The target is a bacterial HNH nuclease domain-containing protein.

Target sequence: MAVSTETRAIVRVAFGGRCGYCGVSETSVGGELEVDHFHPLAAGGSDDIENLVYACTACNRFKGDYAPAHDAPESLRLLRPQRDDFGAHVEETVHGRLIGLTPRGWFHIQRLHLNRP

Starting nanobody, numbered sequentially: QVQLQQSGGGLVQAGGSLRLSCAASGRTFSSRAMGWFRQAPGKEREFVGGIAPDADFITYADSVRGRFTISRDDAKATVYLQMNSLKPEDTAVYYCATASYLILLLSGEGASIWGQGTQVTVSS

The predicted pose of the binder on its target:
Amino acid sequence: MAVSTETRAIVRVAFGGRCGYCGVSETSVGGELEVDHFHPLAAGGSDDIENLVYACTACNRFKGDYAPAHDAPESLRLLRPQRDDFGAHVEETVHGRLIGLTPRGWFHIQRLHLNRP
Amino acid sequence: QVQLQQSGGGLVQAGGSLRLSCAASGRTFSSRAMGWFRQAPGKEREFVGGIAPDADFITYADSVRGRFTISRDDAKATVYLQMNSLKPEDTAVYYCATASYLILLLSGEGASIWGQGTQVTVSS
Repeated sequence: MAVSTETRAIVRVAFGGRCGYCGVSETSVGGELEVDHFHPLAAGGSDDIENLVYACTACNRFKGDYAPAHDAPESLRLLRPQRDDFGAHVEETVHGRLIGLTPRGWFHIQRLHLNRP
Repeated sequence: QVQLQQSGGGLVQAGGSLRLSCAASGRTFSSRAMGWFRQAPGKEREFVGGIAPDADFITYADSVRGRFTISRDDAKATVYLQMNSLKPEDTAVYYCATASYLILLLSGEGASIWGQGTQVTVSS
């Protein structure tokens, strides 16, 4: 863990206390979430705020060290919370399940298992 | 589709107060972050402050901290900017914007939906 307490607090506010990948609130899970490197450290990612995501344990676990090849098509790239508006790619149905509005939205849901029971 | 309608600008003497409003049309206001920006003549647009869907998560630019207050009313689908102790330097066109998360507003490139702008002029 290389992220300072100060940086962690900034990230938490920047994501409004919600997971940047699935939107679950820290109050719903009963505690503060984790700070994840969107581009993993193992793949050369940085500690810059532009690469940090407030993320629930489940999303962090399913994501792991996923890093697509630099020439991978857009349909194989996770949504980047710092650049991609989640609502443009994903919608919640009346039954609480998520559906993709774009191929990237569907990939994001499926890769991170966002419709988990 | 979400649209943002702004109101509440005008001319005010230094030291005075104004309240800006930004009303959203559409179903998703309560799930979105809202932010305020401003652009003075000849300057780049700058972030003023933002509020998450959970109103406990608010951030302000240093230049306005302690003088401006952001609030939201989900029942009216409206975000407010209360501006107190106004200075001539606060003169600008003020814009509201929305995004899924505050981080998108802070990045400067992340907001895709903007209000039309309202002029605030602070005379000395």

All structures and binding changes here are computed predictions, not laboratory measurements.

## Mutant 1: S112D

Binder S112, in CDR3, only grazes target D85. With aspartate here, predicted affinity is lower, and the model cannot place the binder reliably. A negative charge beside D85 probably causes repulsion. The starting design remains the current lead.

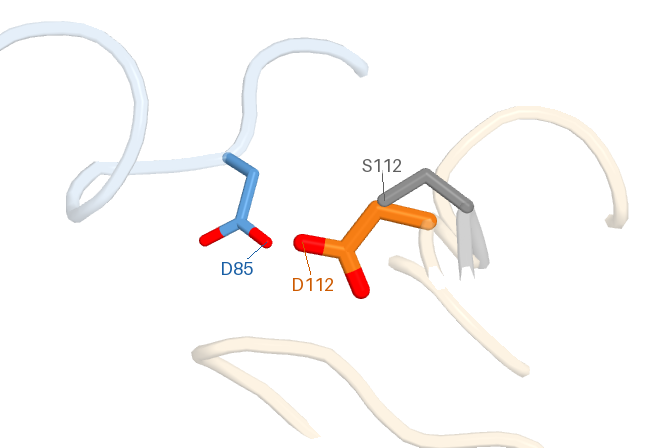
S112D near target D85, with the old side chain in gray, the new one in orange and target residues in blue. Dashes in these pictures mark polar contacts in a single prediction; the description keeps to bonds found in a majority of the models.

## Mutant 2: A99G

Binder A99, in CDR3, also has marginal contact with target D85. The glycine mutant scores far below the current lead and has no dependable pose. So little contact hardly explains this, but glycine may loosen the binding loop.

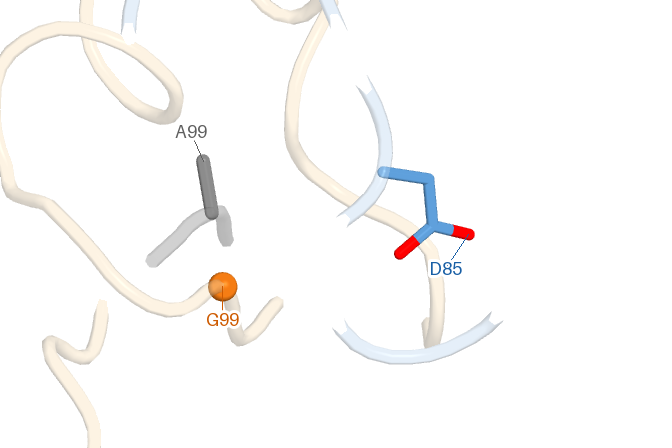
A99G beside target D85.

## Mutant 3: S100D/I103L

In CDR3, S100 hydrogen-bonds to target D85 and the backbone of F86 and G87. I103 makes a backbone hydrogen bond with target A14 and rests against A14, F15 and Q82. The pair is expected to reduce affinity sharply, and the binding mode becomes uncertain. Aspartate may repel D85, or leucine's different branching may fit poorly; the effects cannot be separated.

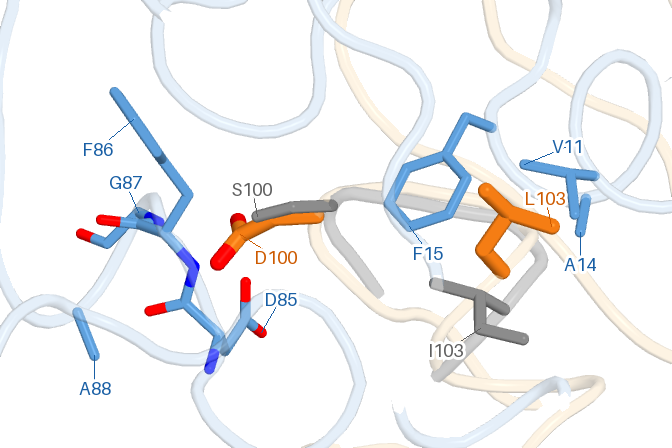
S100D/I103L laid onto the earlier pose, near target A14, F15 and D85 to G87.

## Mutant 4: F57W

Binder F57, in CDR2, lies across target R12, V13, G16 and G17, where a helix gives way to a loop. By the model, the tryptophan mutant is far less likely to bind, and no clear pose emerges. The glycines expose backbone that plausibly suits a flat phenyl ring but not the larger indole.

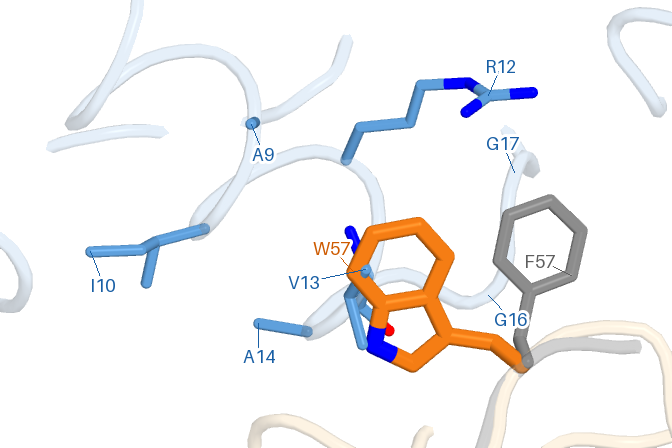
F57W against target R12, V13, G16 and G17.

## Mutant 5: T59Q

Binder T59, in CDR2, brushes target V13. Predicted affinity is essentially unchanged, so the edit is not kept. Glutamine makes similarly faint contact. Elsewhere, binder Y101 gains a hydrogen bond to the target G20 backbone and S112 gains one to D85, while binder L102 loses its backbone bond and packing with A14. These shifts may cancel.

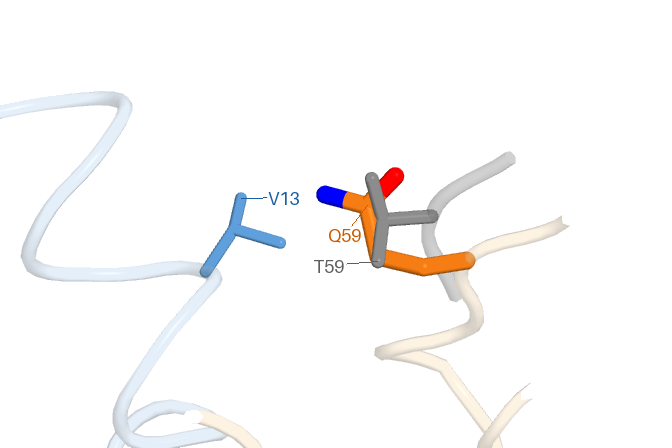
T59Q beside target V13.

## Mutant 6: F57H/L106Y

Binder F57 covers target R12, V13, G16 and G17, and L106, in CDR3, leans on target A14. This mutant is expected to be a weaker binder, and its placement is unreliable. Histidine offers a smaller, more polar ring, and tyrosine may crowd A14. Either could be responsible.

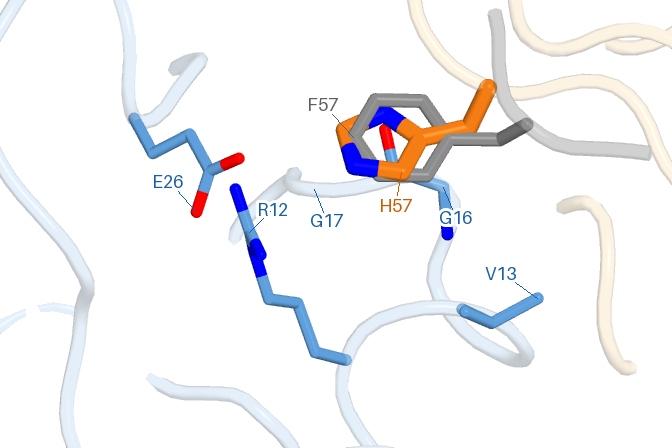
F57H near target R12, V13, G16, G17 and E26.

## Mutant 7: S100L/Y101R

Binder S100 hydrogen-bonds to the target's D85 to G87 stretch. Its CDR3 neighbor Y101 sits against target F15 and G20 and hydrogen-bonds to the C19 backbone. Predicted affinity is much lower, with no settled pose. Leucine lacks serine's hydroxyl and arginine lacks tyrosine's ring, so both contact patches may suffer.

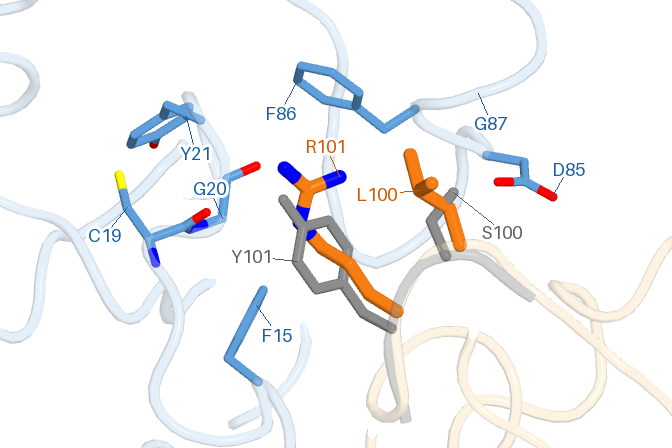
S100L/Y101R laid onto the earlier pose, near target F15, C19, G20 and D85 to G87.

## Mutant 8: L102Y

Binder L102, in CDR3, touches target V13 and A14 and shares a backbone hydrogen bond with A14. The mutant scores well below the current lead and cannot be docked with confidence. Tyrosine may be too bulky to let the two backbones approach.

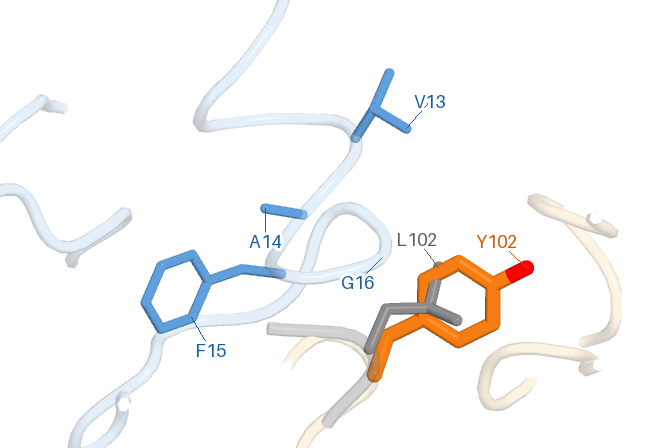
L102Y beside target V13 to G16.

## Mutant 9: S100A/Y101D

Binder S100 supplies hydrogen bonds around target D85, while Y101 contacts target F15, C19 and G20. The model makes this mutant much less likely to bind and leaves its pose unresolved. Alanine removes a hydroxyl, and aspartate puts a charge where a ring met a nonpolar surface. Both are plausible costs, but neither is tested alone.

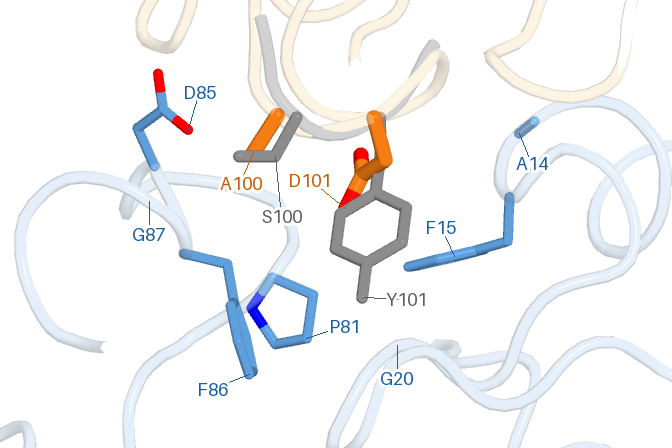
S100A/Y101D laid onto the earlier pose, near target F15, G20 and D85 to G87.

## Mutant 10: A55P

Binder A55, in CDR2, has no consistent contact with the target. Proline is expected to enhance affinity, and this mutant becomes the current lead. P55 makes no lasting contact either, so the effect is presumably indirect: proline restricts the backbone and may steady the loop carrying F57.

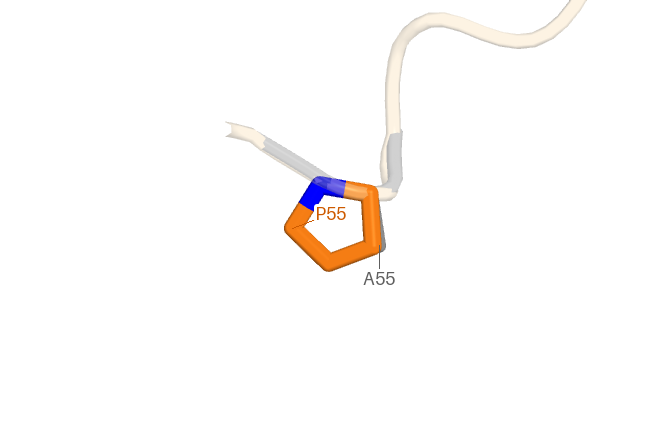
A55P, with no target residue close enough to draw.

## Mutant 11: Y101W

In the current lead, binder Y101 nestles against target F15, C19, G20 and F86 and hydrogen-bonds to the C19 backbone. Predicted affinity is lower with tryptophan, and the edit is dropped.

The indole keeps G20 and F86 and reaches R18, G23 and P81, but loses F15 and C19, including the hydrogen bond. Binder L102 gains contact with target V13. Tyrosine's combination of ring and hydroxyl seems to matter more than extra surface.

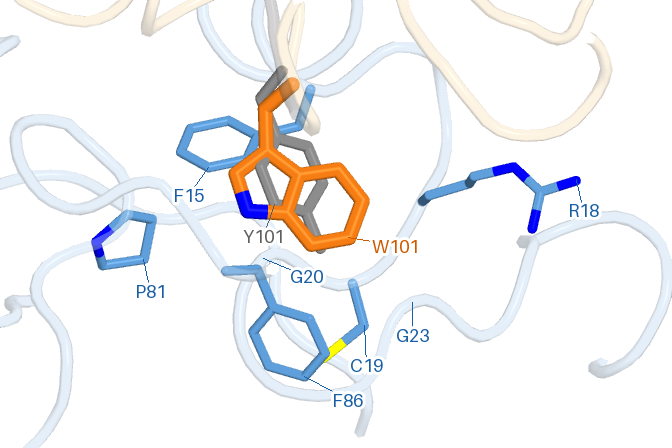
Y101W among target F15, R18, C19, G20, G23, P81 and F86.

## Mutant 12: F57K/E109Q

Binder F57 spans target R12, V13, G16 and G17, while E109, in CDR3, lies against target R83. The mutant is expected to be a far weaker binder, with no trustworthy pose. Lysine replaces the ring with a positive charge near R12, and glutamine removes a negative charge beside R83. Either or both may hurt.

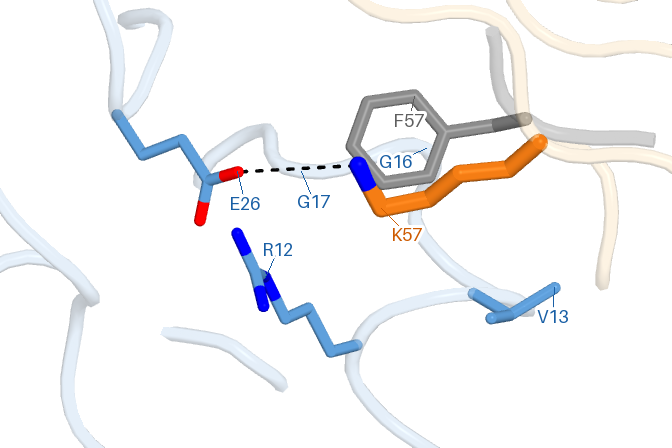
F57K near target R12, V13, G16, G17 and E26.

## Mutant 13: I58T/A111S

Binder I58, in CDR2, skims target V13, and A111, in CDR3, has no regular target contact. The mutant scores above the current lead and replaces it, retaining A55P.

T58 still only skims V13, while S111 lightly touches target R83 and D85. Binder E109 gains a salt bridge with R83 and I103 reaches target P81, though L104 loses target D84. A small adjustment of CDR3 may explain the gain, but neither edit can be credited alone.

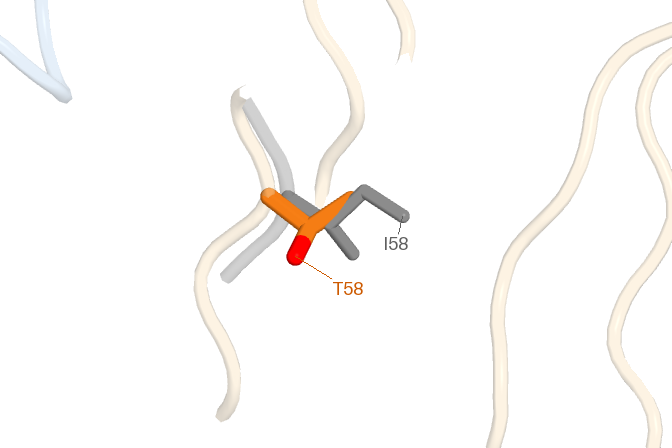
I58T, with no target residue close enough to draw.

## Mutant 14: S107I

Binder S107, in CDR3, hydrogen-bonds to the backbone of target Q82. With isoleucine, predicted affinity is higher, making this the current lead.

I107 gives up that bond and packs against target I49, E50 and Q82, while binder L106 regains contact with target A14. Covering I49 and the carbon portions of the two polar side chains is probably worth more than serine's hydrogen bond.

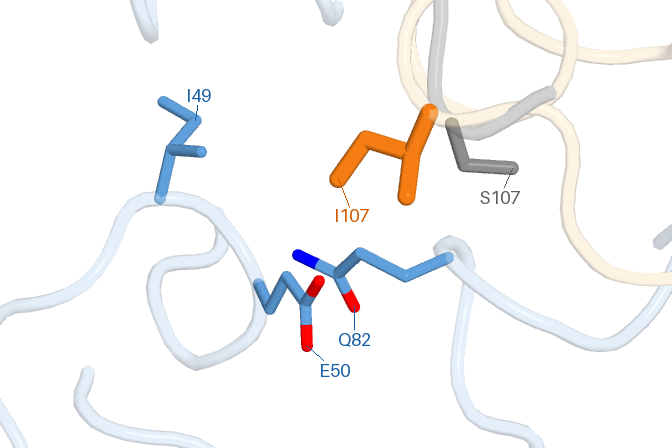
S107I against target I49, E50 and Q82.

## Mutant 15: I107V

Binder I107 contacts target I49, E50 and Q82. Valine scores about level with the current lead, which keeps isoleucine. The shorter side chain retains E50 and Q82 but no longer reaches I49. This suggests that a branched nonpolar residue against E50 and Q82 is enough.

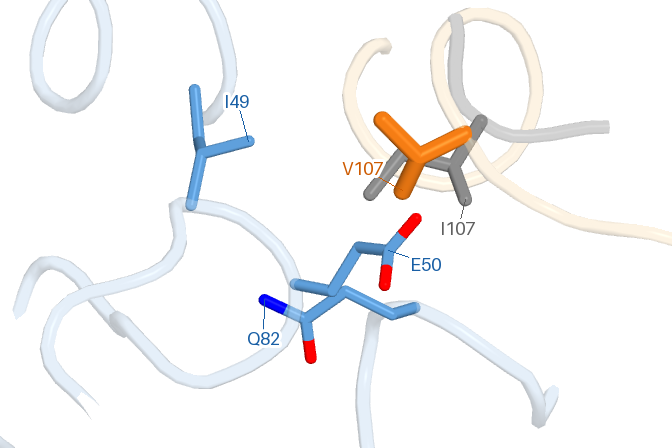
I107V near target I49, E50 and Q82.

## Mutant 16: I103F

Binder I103 now sits among target A14, F15, I49, P81 and Q82, with its backbone bonded to A14. Phenylalanine is expected to reduce affinity greatly, and the model finds no convincing pose. Together with the earlier mutant containing I103L, this suggests a pocket selective for shape, where hydrophobicity alone is insufficient.

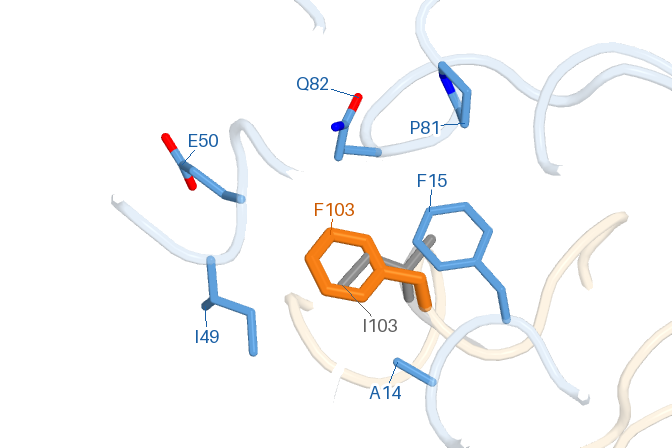
I103F among target A14, F15, I49, E50, P81 and Q82.

## Mutant 17: F57W/I107Y

Binder F57 rests on target R12, V13, G16 and G17, and I107 on target I49, E50 and Q82. Predicted affinity is far lower, and the pose is again uncertain. F57W alone had a similar effect on the starting design and could account for this, so tyrosine at 107 cannot be judged separately.

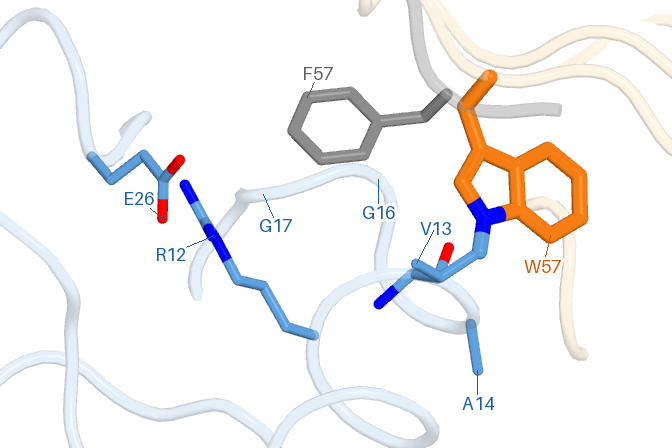
F57W near target R12 to A14, G16, G17 and E26.

## Final design

The best design is mutant 14, which carries A55P/I58T/S107I/A111S. It is expected to be a much stronger binder than the starting nanobody, and its interface is modelled with confidence.

Final sequence: QVQLQQSGGGLVQAGGSLRLSCAASGRTFSSRAMGWFRQAPGKEREFVGGIAPDPDFTTYADSVRGRFTISRDDAKATVYLQMNSLKPEDTAVYYCATASYLILLLIGEGSSIWGQGTQVTVSS

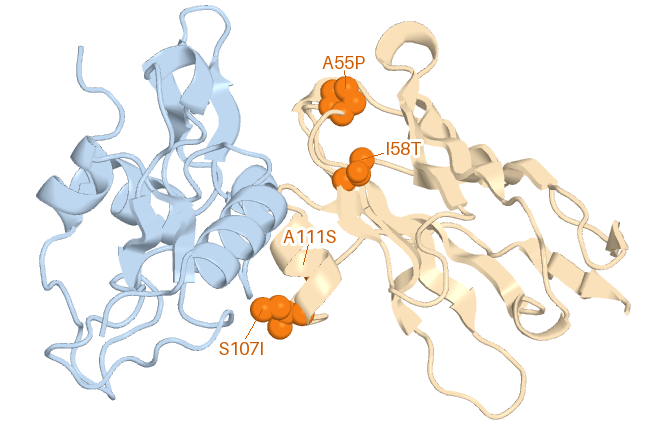
The final complex, with the target in pale blue, the binder in pale orange and changed side chains as orange spheres.

## What the target wants

Along the target's R12 to G20 stretch, the predictions favor phenylalanine at binder position 57 and tyrosine at 101, whose ring meets F15 and F86 and which hydrogen-bonds to the C19 backbone. Binder L102 and I103 form backbone bonds with target A14, with I103 filling the neighboring pocket and L106 adding nonpolar contact.

Along the target's Q82 to G87 stretch, the model favors a small hydrogen-bonding serine at binder position 100. Binder R32, in CDR1, forms a salt bridge with target D85, binder E109 forms another with R83, and binder L104 lies against both target residues. Isoleucine or valine suits position 107, against target E50 and Q82. At the margins, proline at 55 and the T58/S111 pair are favored despite little direct contact.

The predictions argue against larger aromatic side chains at binder positions 57, 101, 102 and 103, glycine at 99, and added negative charge near target D85. The evidence on S100, L106 and E109 is less certain, since each was changed only alongside another residue.